# Side-chain recognition in a minibinder for ribosomal protein uL10

The target is the large ribosomal subunit protein uL10 from Acidobacteriota.

Target sequence: MKSKGKKKEELENLKKDLSEAKNMFVARFEGMTVAQDTELRQKIRASNSKYRVVKNTLARKAAEGTPAEGVAQSFDGSTGIAFNSTDPVVLAKALTAYAKTNPLFVFKAGIVEGRVVNVADISSIAAMPSKEELIAKLLFLINSPAQRIAVALNGIARNLAVVIKQAVEQKKFHE

Starting binder: SIIARLLSRLLDIIEEILEELIKESDDENSEKLRNALKYARKLKYILDKSDEEDGSDEDLVEKFKKFVELL

The two are predicted to dock like this:
């Protein structure tokens, strides 16, 4: 049994996750086997994303004051959330591919870059090229393997989203 | 729309990578990369002006994918 202090800690941890997540997809998973759940979690982890099964009353309370408040009504039934702060396209692709092979996993709502998106928009987001696909395509434009290696060693292809975020924070701090 | 915003951000990433590759490239690669950069900037302008066009978000994604295929 969870103590009152443990429940408050879970609320605070969930609220932190919901506050920091820029991209989040809410889904129903009722009736999934352990093997299906393990596969789902592996695909989400491969997308540099996190997955949590949430208690709906706790999730609704934790969502207050966060971007997730706009989808709090979707927290009903057996609810899981998949979220990240980096790339909504990679996560949407992984979840959409999983949903095609597992009809028990059904999208209910989403948040992309802090904005509520409807379920139909998730398909369009999943159809977009990922950042990794675009970086690979751009590196293929050059004739010299040494330039591809130099870009990889400088970390541009791997850390572009981090570099953009850091530059915005540095400008805010140094201005 | 959120789709137009996501595509615009992908173009920002493309532009940043292209600018860095141009710094690191020889004359032949530099010309190819500069042409790709011109296309990226033109498409970004079209996306930023999308308020005047009532195309669906799916059409915007398709236009972006065609641009990527031309690279």
């Amino acid at each position: 049994m969870k103590s009152k202090g443990k429940k408050k800690e879970e609320l605070e941890n969930l609220k932190k996750d919901l506050s920091e997540a820029k991209n989040m997809f809410v889904a129903r998973f009722e009736g999934m086997t352990v093997a299906q759940d393990t596969e789902l979690r592996q695909k989400i982890r491969a997308s540099n994303s996190k997955y949590r099964v949430v208690k709906n009353t706790l999730a609704r309370k934790a969502a207050e004051g966060t971007p997730a408040e706009g989808v709090a009504q979707s927290f009903d039934g057996s609810t899981g959330i998949a979220f990240n702060s980096t790339d909504p396209v990679v996560l949407a692709k992984a979840l959409t591919a999983y949903a095609k092979t597992n009809p028990l996993f059904v999208f209910k709502a989403g948040i992309v870059e802090g904005r509520v998106v409807n379920v139909a928009d998730i398909s369009s987001i999943a159809a977009m090229p990922s950042k990794e696909e675009l970086i690979a395509k751009l590196l293929f434009l050059i004739n010299s393997p040494a330039q591809r290696i130099a870009v990889a060693l400088n970390g541009i292809a791997r850390n572009l989203a981090v570099v953009i975020k850091q530059a915005v924070e540095q400008k805010k701090f140094h201005e | 729309s959120i789709i137009a915003r996501l595509l615009s951000r992908l173009l920002d990433i493309i532009e940043e990578i292209l600018e860095e590759l141009i710094k690191e490239s020889d004359d032949e690669n530099s010309e190819k990369l500069r042409n790709a950069l011109k296309y990226a900037r033109k498409l970004k302008y079209i996306l930023d002006k999308s308020d005047e066009e009532d195309g669906s978000d799916e059409d915007l994604v398709e236009k972006f994918k065609k641009f990527v295929e031309l690279l």

All structures here are computed models, and all binding outcomes are predictions drawn from them, not measurements.

## p.Ile17Gln + p.Ser25Thr + p.Asn29Leu + p.Asp57Tyr

Following these replacements, the binder is predicted to bind more weakly, and it cannot be placed reliably on the target. Originally, Ile17 in its first helix rests against target Ile135 and Leu138, a nonpolar surface that probably suits glutamine poorly. Binder Ser25 grazes target Gln147, Asn29 has no lasting contact, and binder Asp57 lies near the like-charged target Asp121. No single replacement can be blamed. The starting binder remains the reference for comparison.

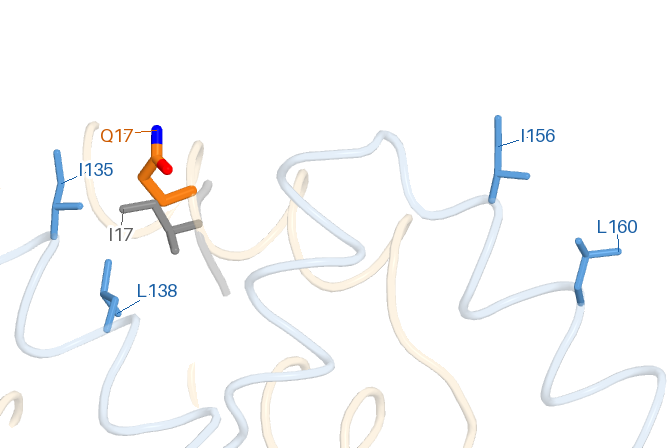
The p.Ile17Gln site, with the old side chain in gray, the new one in orange, and target residues including Ile135 and Leu138 in blue. Only one of the repeated predictions is pictured each time, with dashes for its possible hydrogen bonds; only those that persist from model to model count as bonds in the text.

## p.Ile13Phe

Predicted consequence of p.Ile13Phe: greatly strengthened binding. Isoleucine at this first-helix position touches only target Lys131, whereas phenylalanine also reaches Ile135. Binder Ile3 gains contact with target Met128 as well. The broad ring plausibly covers more nonpolar surface, since even lysine offers a hydrocarbon stem to lie against. This design becomes the reference.

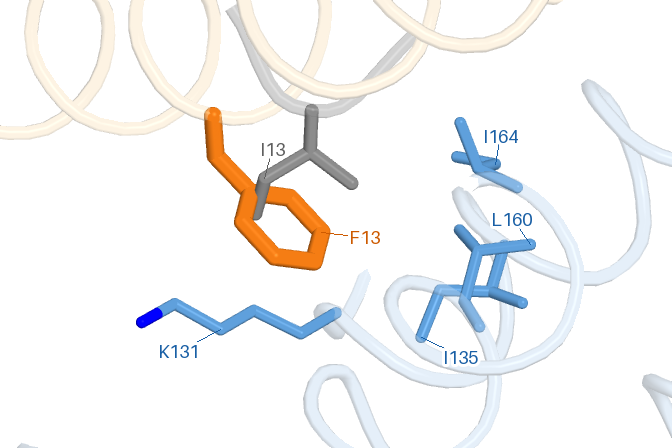
The p.Ile13Phe site with target Lys131 and Ile135.

## p.Leu21Phe

In the presence of p.Leu21Phe, predicted binding appears essentially unaffected. Leucine, farther along the first helix, touches target Ile142, and phenylalanine adds Leu138, Leu139 and Val151. Binder Asn29 also gains a hydrogen bond to target Asn143. The extra contacts bring no evident benefit, and the reference keeps Leu21.

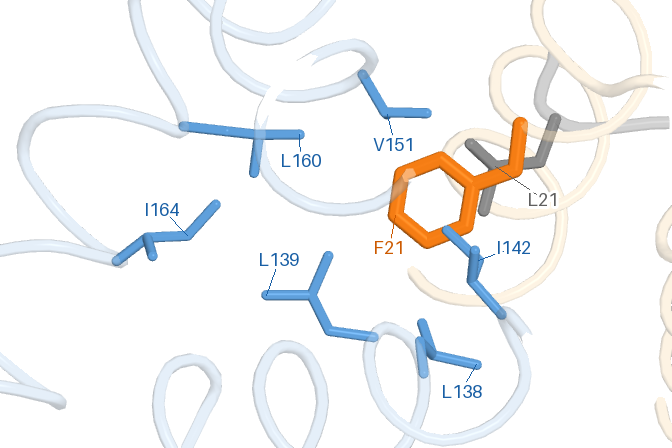
The p.Leu21Phe site with target Leu138, Leu139, Ile142 and Val151.

## p.Ile46Arg + p.Leu70Glu

The pair p.Ile46Arg + p.Leu70Glu is likely an improvement in predicted binding. These positions, in the binder's second and third helices, have no persistent target contact before or after, so contacts do not explain the gain. Exchanging hydrophobic side chains for charged ones may suit the binder's own fold or surface. Both replacements enter the reference.

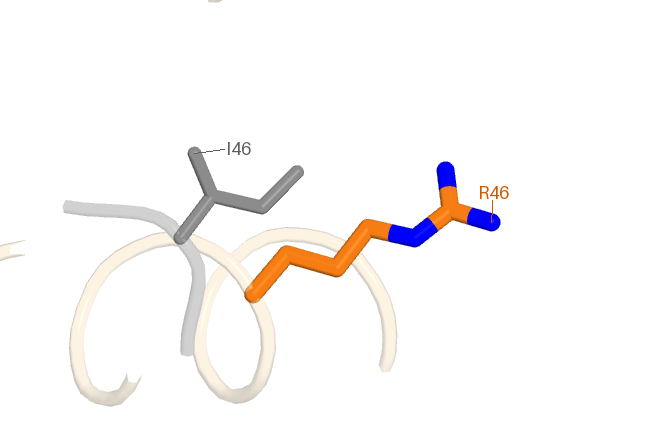
The p.Ile46Arg site, with no target residue near enough to show.

## p.Arg9Lys + p.Phe64Tyr

Following p.Arg9Lys + p.Phe64Tyr, the binder is expected to bind much more weakly. Lysine keeps the salt bridge to target Glu113, and tyrosine, in the third helix, keeps the contacts with target Pro129 and Leu134. However, binder Leu10 loses target Met128, and binder Leu21 loses target Leu138 and Leu139. The added hydroxyl may be awkward in nonpolar surroundings, but the two replacements are not separated. Neither is retained.

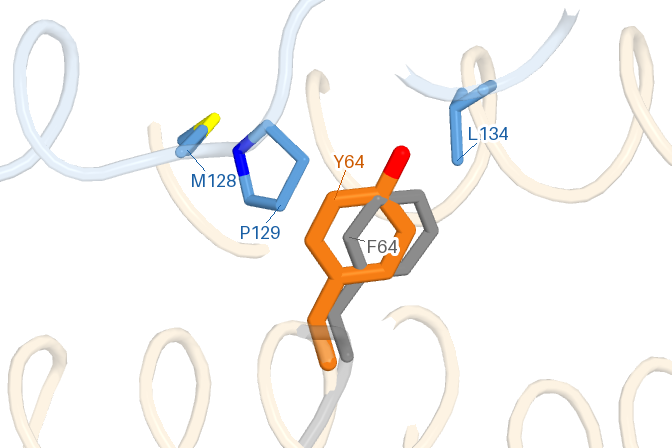
The p.Phe64Tyr site with target Met128, Pro129 and Leu134.

## p.Glu16Leu + p.Leu21Val + p.Glu24Lys + p.Leu71Met

Computed consequence of these replacements: weakened binding. Binder Leu21 reaches target Leu138, Leu139 and Ile156, while the shorter valine meets only Ile142, which may contribute to the decline. Binder position 24 moves from brushing target Asn154 and Ile156 to touching Val163. Terminal position 71 trades target Lys137 for Leu138 and Leu141, and position 16 stays uninvolved. The binder's hydrogen bonds to target Asn143 also disappear. The reference stands.

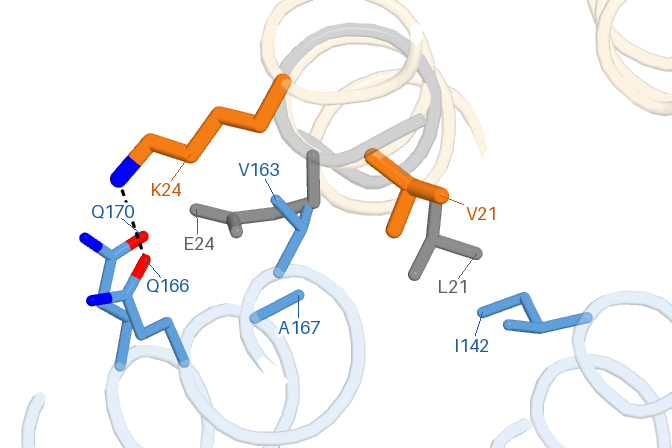
The p.Leu21Val and p.Glu24Lys sites with target Ile142 and Val163, the old binder superposed on the new pose.

## p.Ile3Tyr

In the presence of p.Ile3Tyr, modelled binding appears sharply diminished. Both side chains, near the start of the first helix, touch target Ser124, Ile125 and Met128. With tyrosine, however, the binder shifts, and distant contacts change, including loss of the hydrogen bond from its Lys32 to target Asn143. The rigid ring may be too bulky to fit without displacing the helix. The reference keeps Ile3.

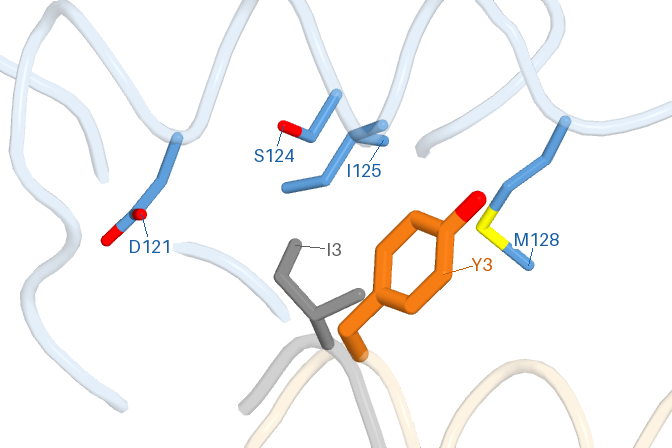
The p.Ile3Tyr site with target Ser124, Ile125 and Met128.

## p.Arg9His + p.Lys32Ser

The pair p.Arg9His + p.Lys32Ser is likely a wash for predicted binding. Histidine substitutes a hydrogen bond for the salt bridge to target Glu113. Serine, in the second helix, gives up lysine's hydrogen bond to target Asn143 and only skims Leu141. Neither original interaction seems indispensable, although opposing effects could cancel. The reference is unchanged.

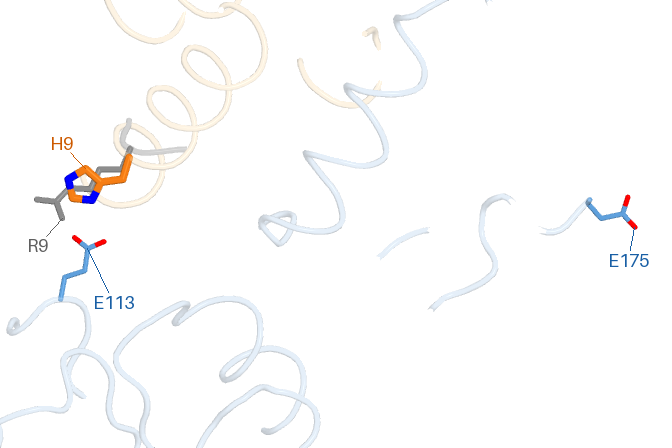
The p.Arg9His site with target Glu113 and Glu175.

## p.Glu20Leu

Following p.Glu20Leu, the binder is predicted to bind about as strongly as before. Glutamate in the first helix lies against target Ile156. Leucine meets Ile164 instead, as does binder Ile17. Exchanging one contact for another may leave little net gain, despite the more hydrophobic side chain. The reference keeps Glu20.

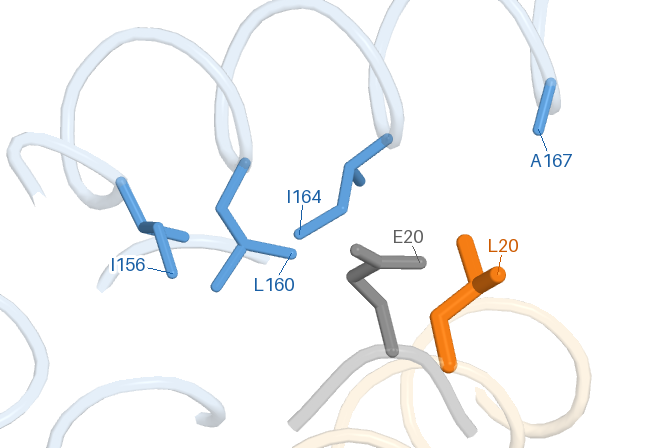
The p.Glu20Leu site with target Ile156 and Ile164.

## p.Ile2Pro + p.Arg5Leu + p.Leu6Lys + p.Lys32Ala

Expected consequence of these replacements: severely weakened binding, with no dependable model of the complex. In the reference, binder Leu6 nestles among target Pro88, Val112, Ile125 and Met128, where a lysine charge would probably be costly. Proline removes the isoleucine that covers target Val112, Arg115 and Val117. Leucine removes a positive charge near target Arg115, and alanine cannot keep the side-chain hydrogen bond to target Asn143. Individual effects are unresolved, and none of these replacements is kept.

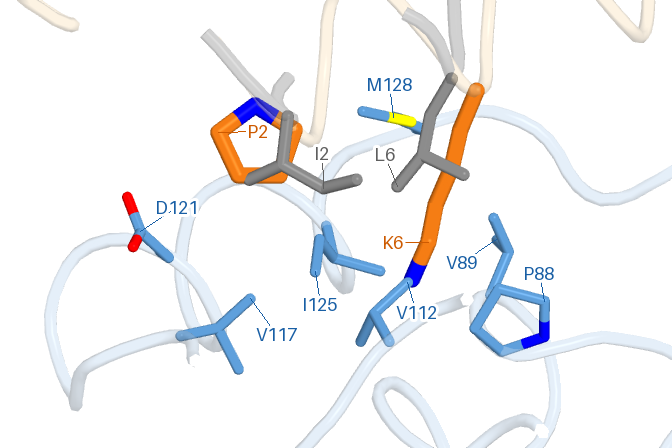
The p.Leu6Lys and p.Ile2Pro sites with target Pro88, Val112, Val117, Ile125 and Met128, the variant superposed on the earlier pose.

## p.Ile3Ala + p.Asp12Tyr

In the presence of p.Ile3Ala + p.Asp12Tyr, predicted binding appears greatly diminished. Alanine hardly reaches target Met128 and abandons Ser124 and Ile125, while binder position 12 has no stable contact in either form. Together with the Tyr3 result, this suggests that position 3 needs intermediate bulk, though Tyr12 may contribute. The reference stands.

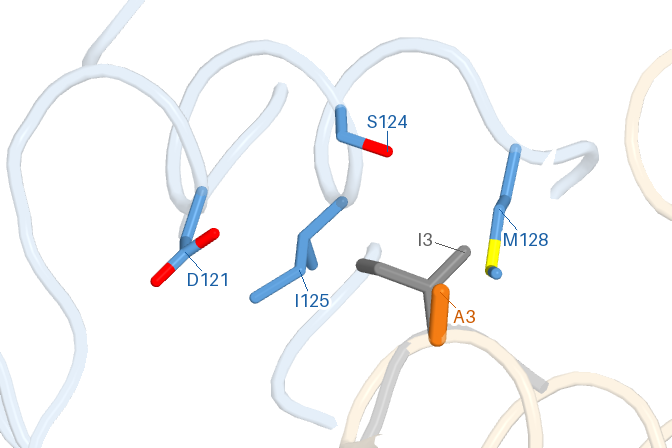
The p.Ile3Ala site with target Ser124, Ile125 and Met128.

## p.Glu69Pro

The replacement p.Glu69Pro is likely a major setback for predicted binding. Glutamate only brushes target Lys137, and proline has no lasting contact. Yet the binder shifts, losing contacts with target Leu138, Leu139 and Asn143. Proline lacks the amide hydrogen needed for helical hydrogen bonding, so distortion of the third helix is a plausible cause. The reference keeps Glu69.

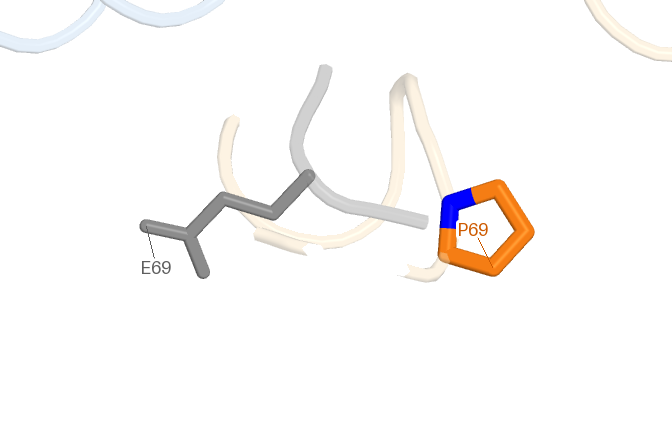
The p.Glu69Pro site, the old binder superposed on the new pose, with no target residue in range.

## p.Ile14Val + p.Phe64Ile

Following p.Ile14Val + p.Phe64Ile, the binder is predicted to bind far more weakly. Valine, in the first helix, retains target Leu134 but loses Leu138. Isoleucine at binder position 64 loses both target Pro129 and Leu134. Shrinking two side chains around target Leu134 probably leaves this hydrophobic patch poorly covered, though their shares are unknown. Neither replacement is retained.

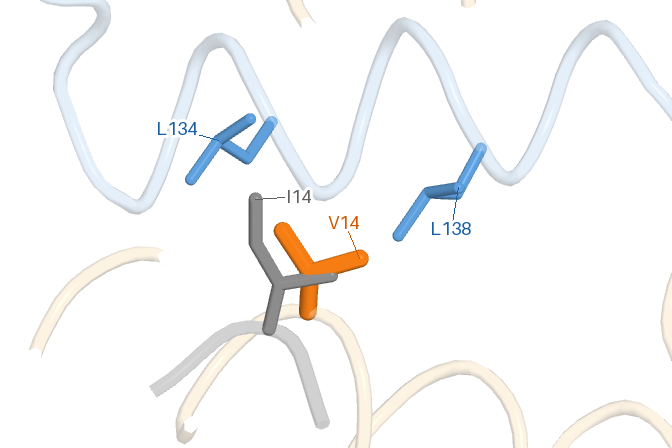
The p.Ile14Val site with target Leu134 and Leu138.

## p.Lys65Phe

Predicted consequence of p.Lys65Phe: broadly preserved binding. Lysine in the third helix leans on target Pro129, whereas phenylalanine lies against Ala127 and Met128. Elsewhere, binder Phe13 gains target Leu134 while binder Leu10 loses it. Contacts seem to be redistributed without net benefit, and the reference keeps Lys65.

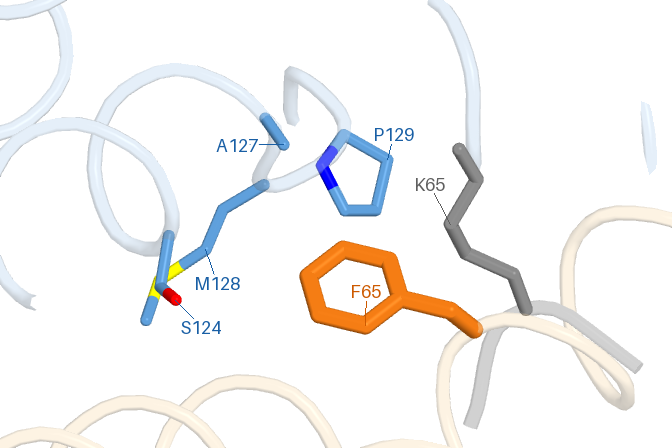
The p.Lys65Phe site with target Ala127, Met128 and Pro129.

## p.Ile3Met + p.Arg5Trp + p.Leu10Tyr + p.Lys32Gln

In the presence of these replacements, computed binding appears enhanced. Binder Tyr10 keeps leucine's contacts with target Met128 and Leu134, adds Pro88, Val89 and Lys131, and hydrogen-bonds to Asp87. Its ring and hydroxyl thus both find partners. Binder Trp5 lies against target Glu113 and Arg115, removing the like-charge pairing of arginine with Arg115.

Flexible Met3 preserves isoleucine's contacts with target Ser124, Ile125 and Met128, while Gln32 trades the hydrogen bond to target Asn143 for contact with Leu141. Tyr10 and Trp5 are plausible contributors, but neither is tested alone. The whole set enters the reference.

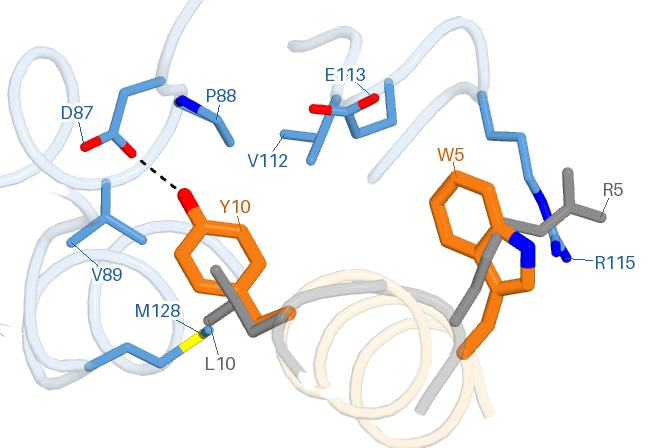
The p.Leu10Tyr and p.Arg5Trp sites with target Asp87, Pro88, Val89, Glu113, Arg115 and Met128.

## p.Ala36Met

The replacement p.Ala36Met is likely a setback for predicted binding. Alanine in the second helix scarcely touches target Leu141, and methionine makes fuller contact. However, binder Leu33 loses that same residue, while Tyr10 loses target Leu134 and Leu21 exchanges target Leu138 for Ile142. The longer side chain may crowd existing packing. The reference keeps Ala36.

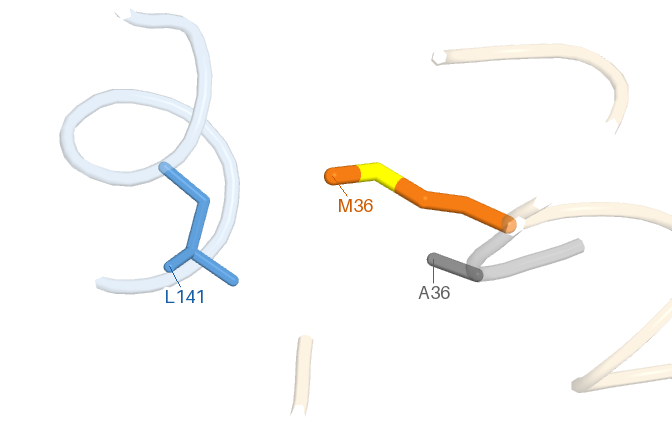
The p.Ala36Met site with target Leu141.

## What the target wants from a binder

The best design carries p.Ile3Met + p.Arg5Trp + p.Leu10Tyr + p.Ile13Phe + p.Lys32Gln + p.Ile46Arg + p.Leu70Glu. Its interface is modelled with confidence, and its predicted binding is far stronger than that of the starting binder.

Final binder: SIMAWLLSRYLDFIEEILEELIKESDDENSEQLRNALKYARKLKYRLDKSDEEDGSDEDLVEKFKKFVEEL

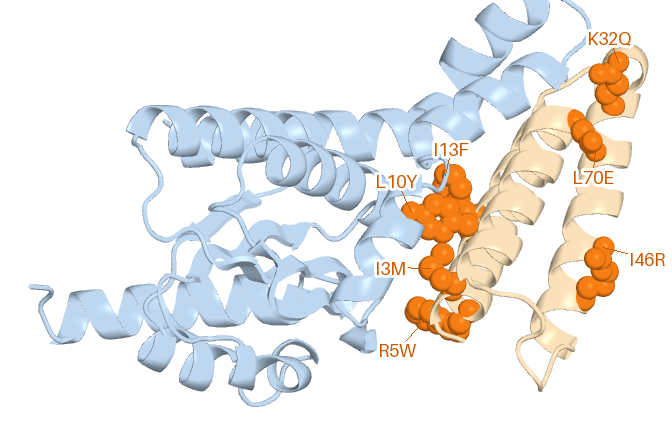
The final complex, with the target in pale blue, the binder in pale orange, and side chains that differ from the start as orange spheres.

The predictions favor a largely hydrophobic face along the binder's first helix. Medium-sized nonpolar side chains at positions 2, 3 and 6 cover the target from Val112 to Met128, while Ile14, Ile17 and Leu21 cover Leu134, Ile135, Leu138 and Leu139. Phenylalanine at binder position 13, spanning target Lys131 and Ile135, is the clearest single gain. Tyr10 and Trp5 are favored as part of a group, with Tyr10 hydrogen-bonding to target Asp87. Binder position 9 supplies a polar partner for target Glu113.

Beyond that helix, the models favor keeping binder Phe64 against target Pro129 and Leu134, a small residue at position 36, and charged residues at 46 and 70, away from the interface. They disfavor tyrosine at position 3 and proline at 69. Less certainly, since the evidence comes from combined replacements, they argue against polar or charged residues at 6 and 17 and smaller ones at 3, 14, 21 and 64. Added hydrophobicity at 20, 21 or 65 brings no predicted gain.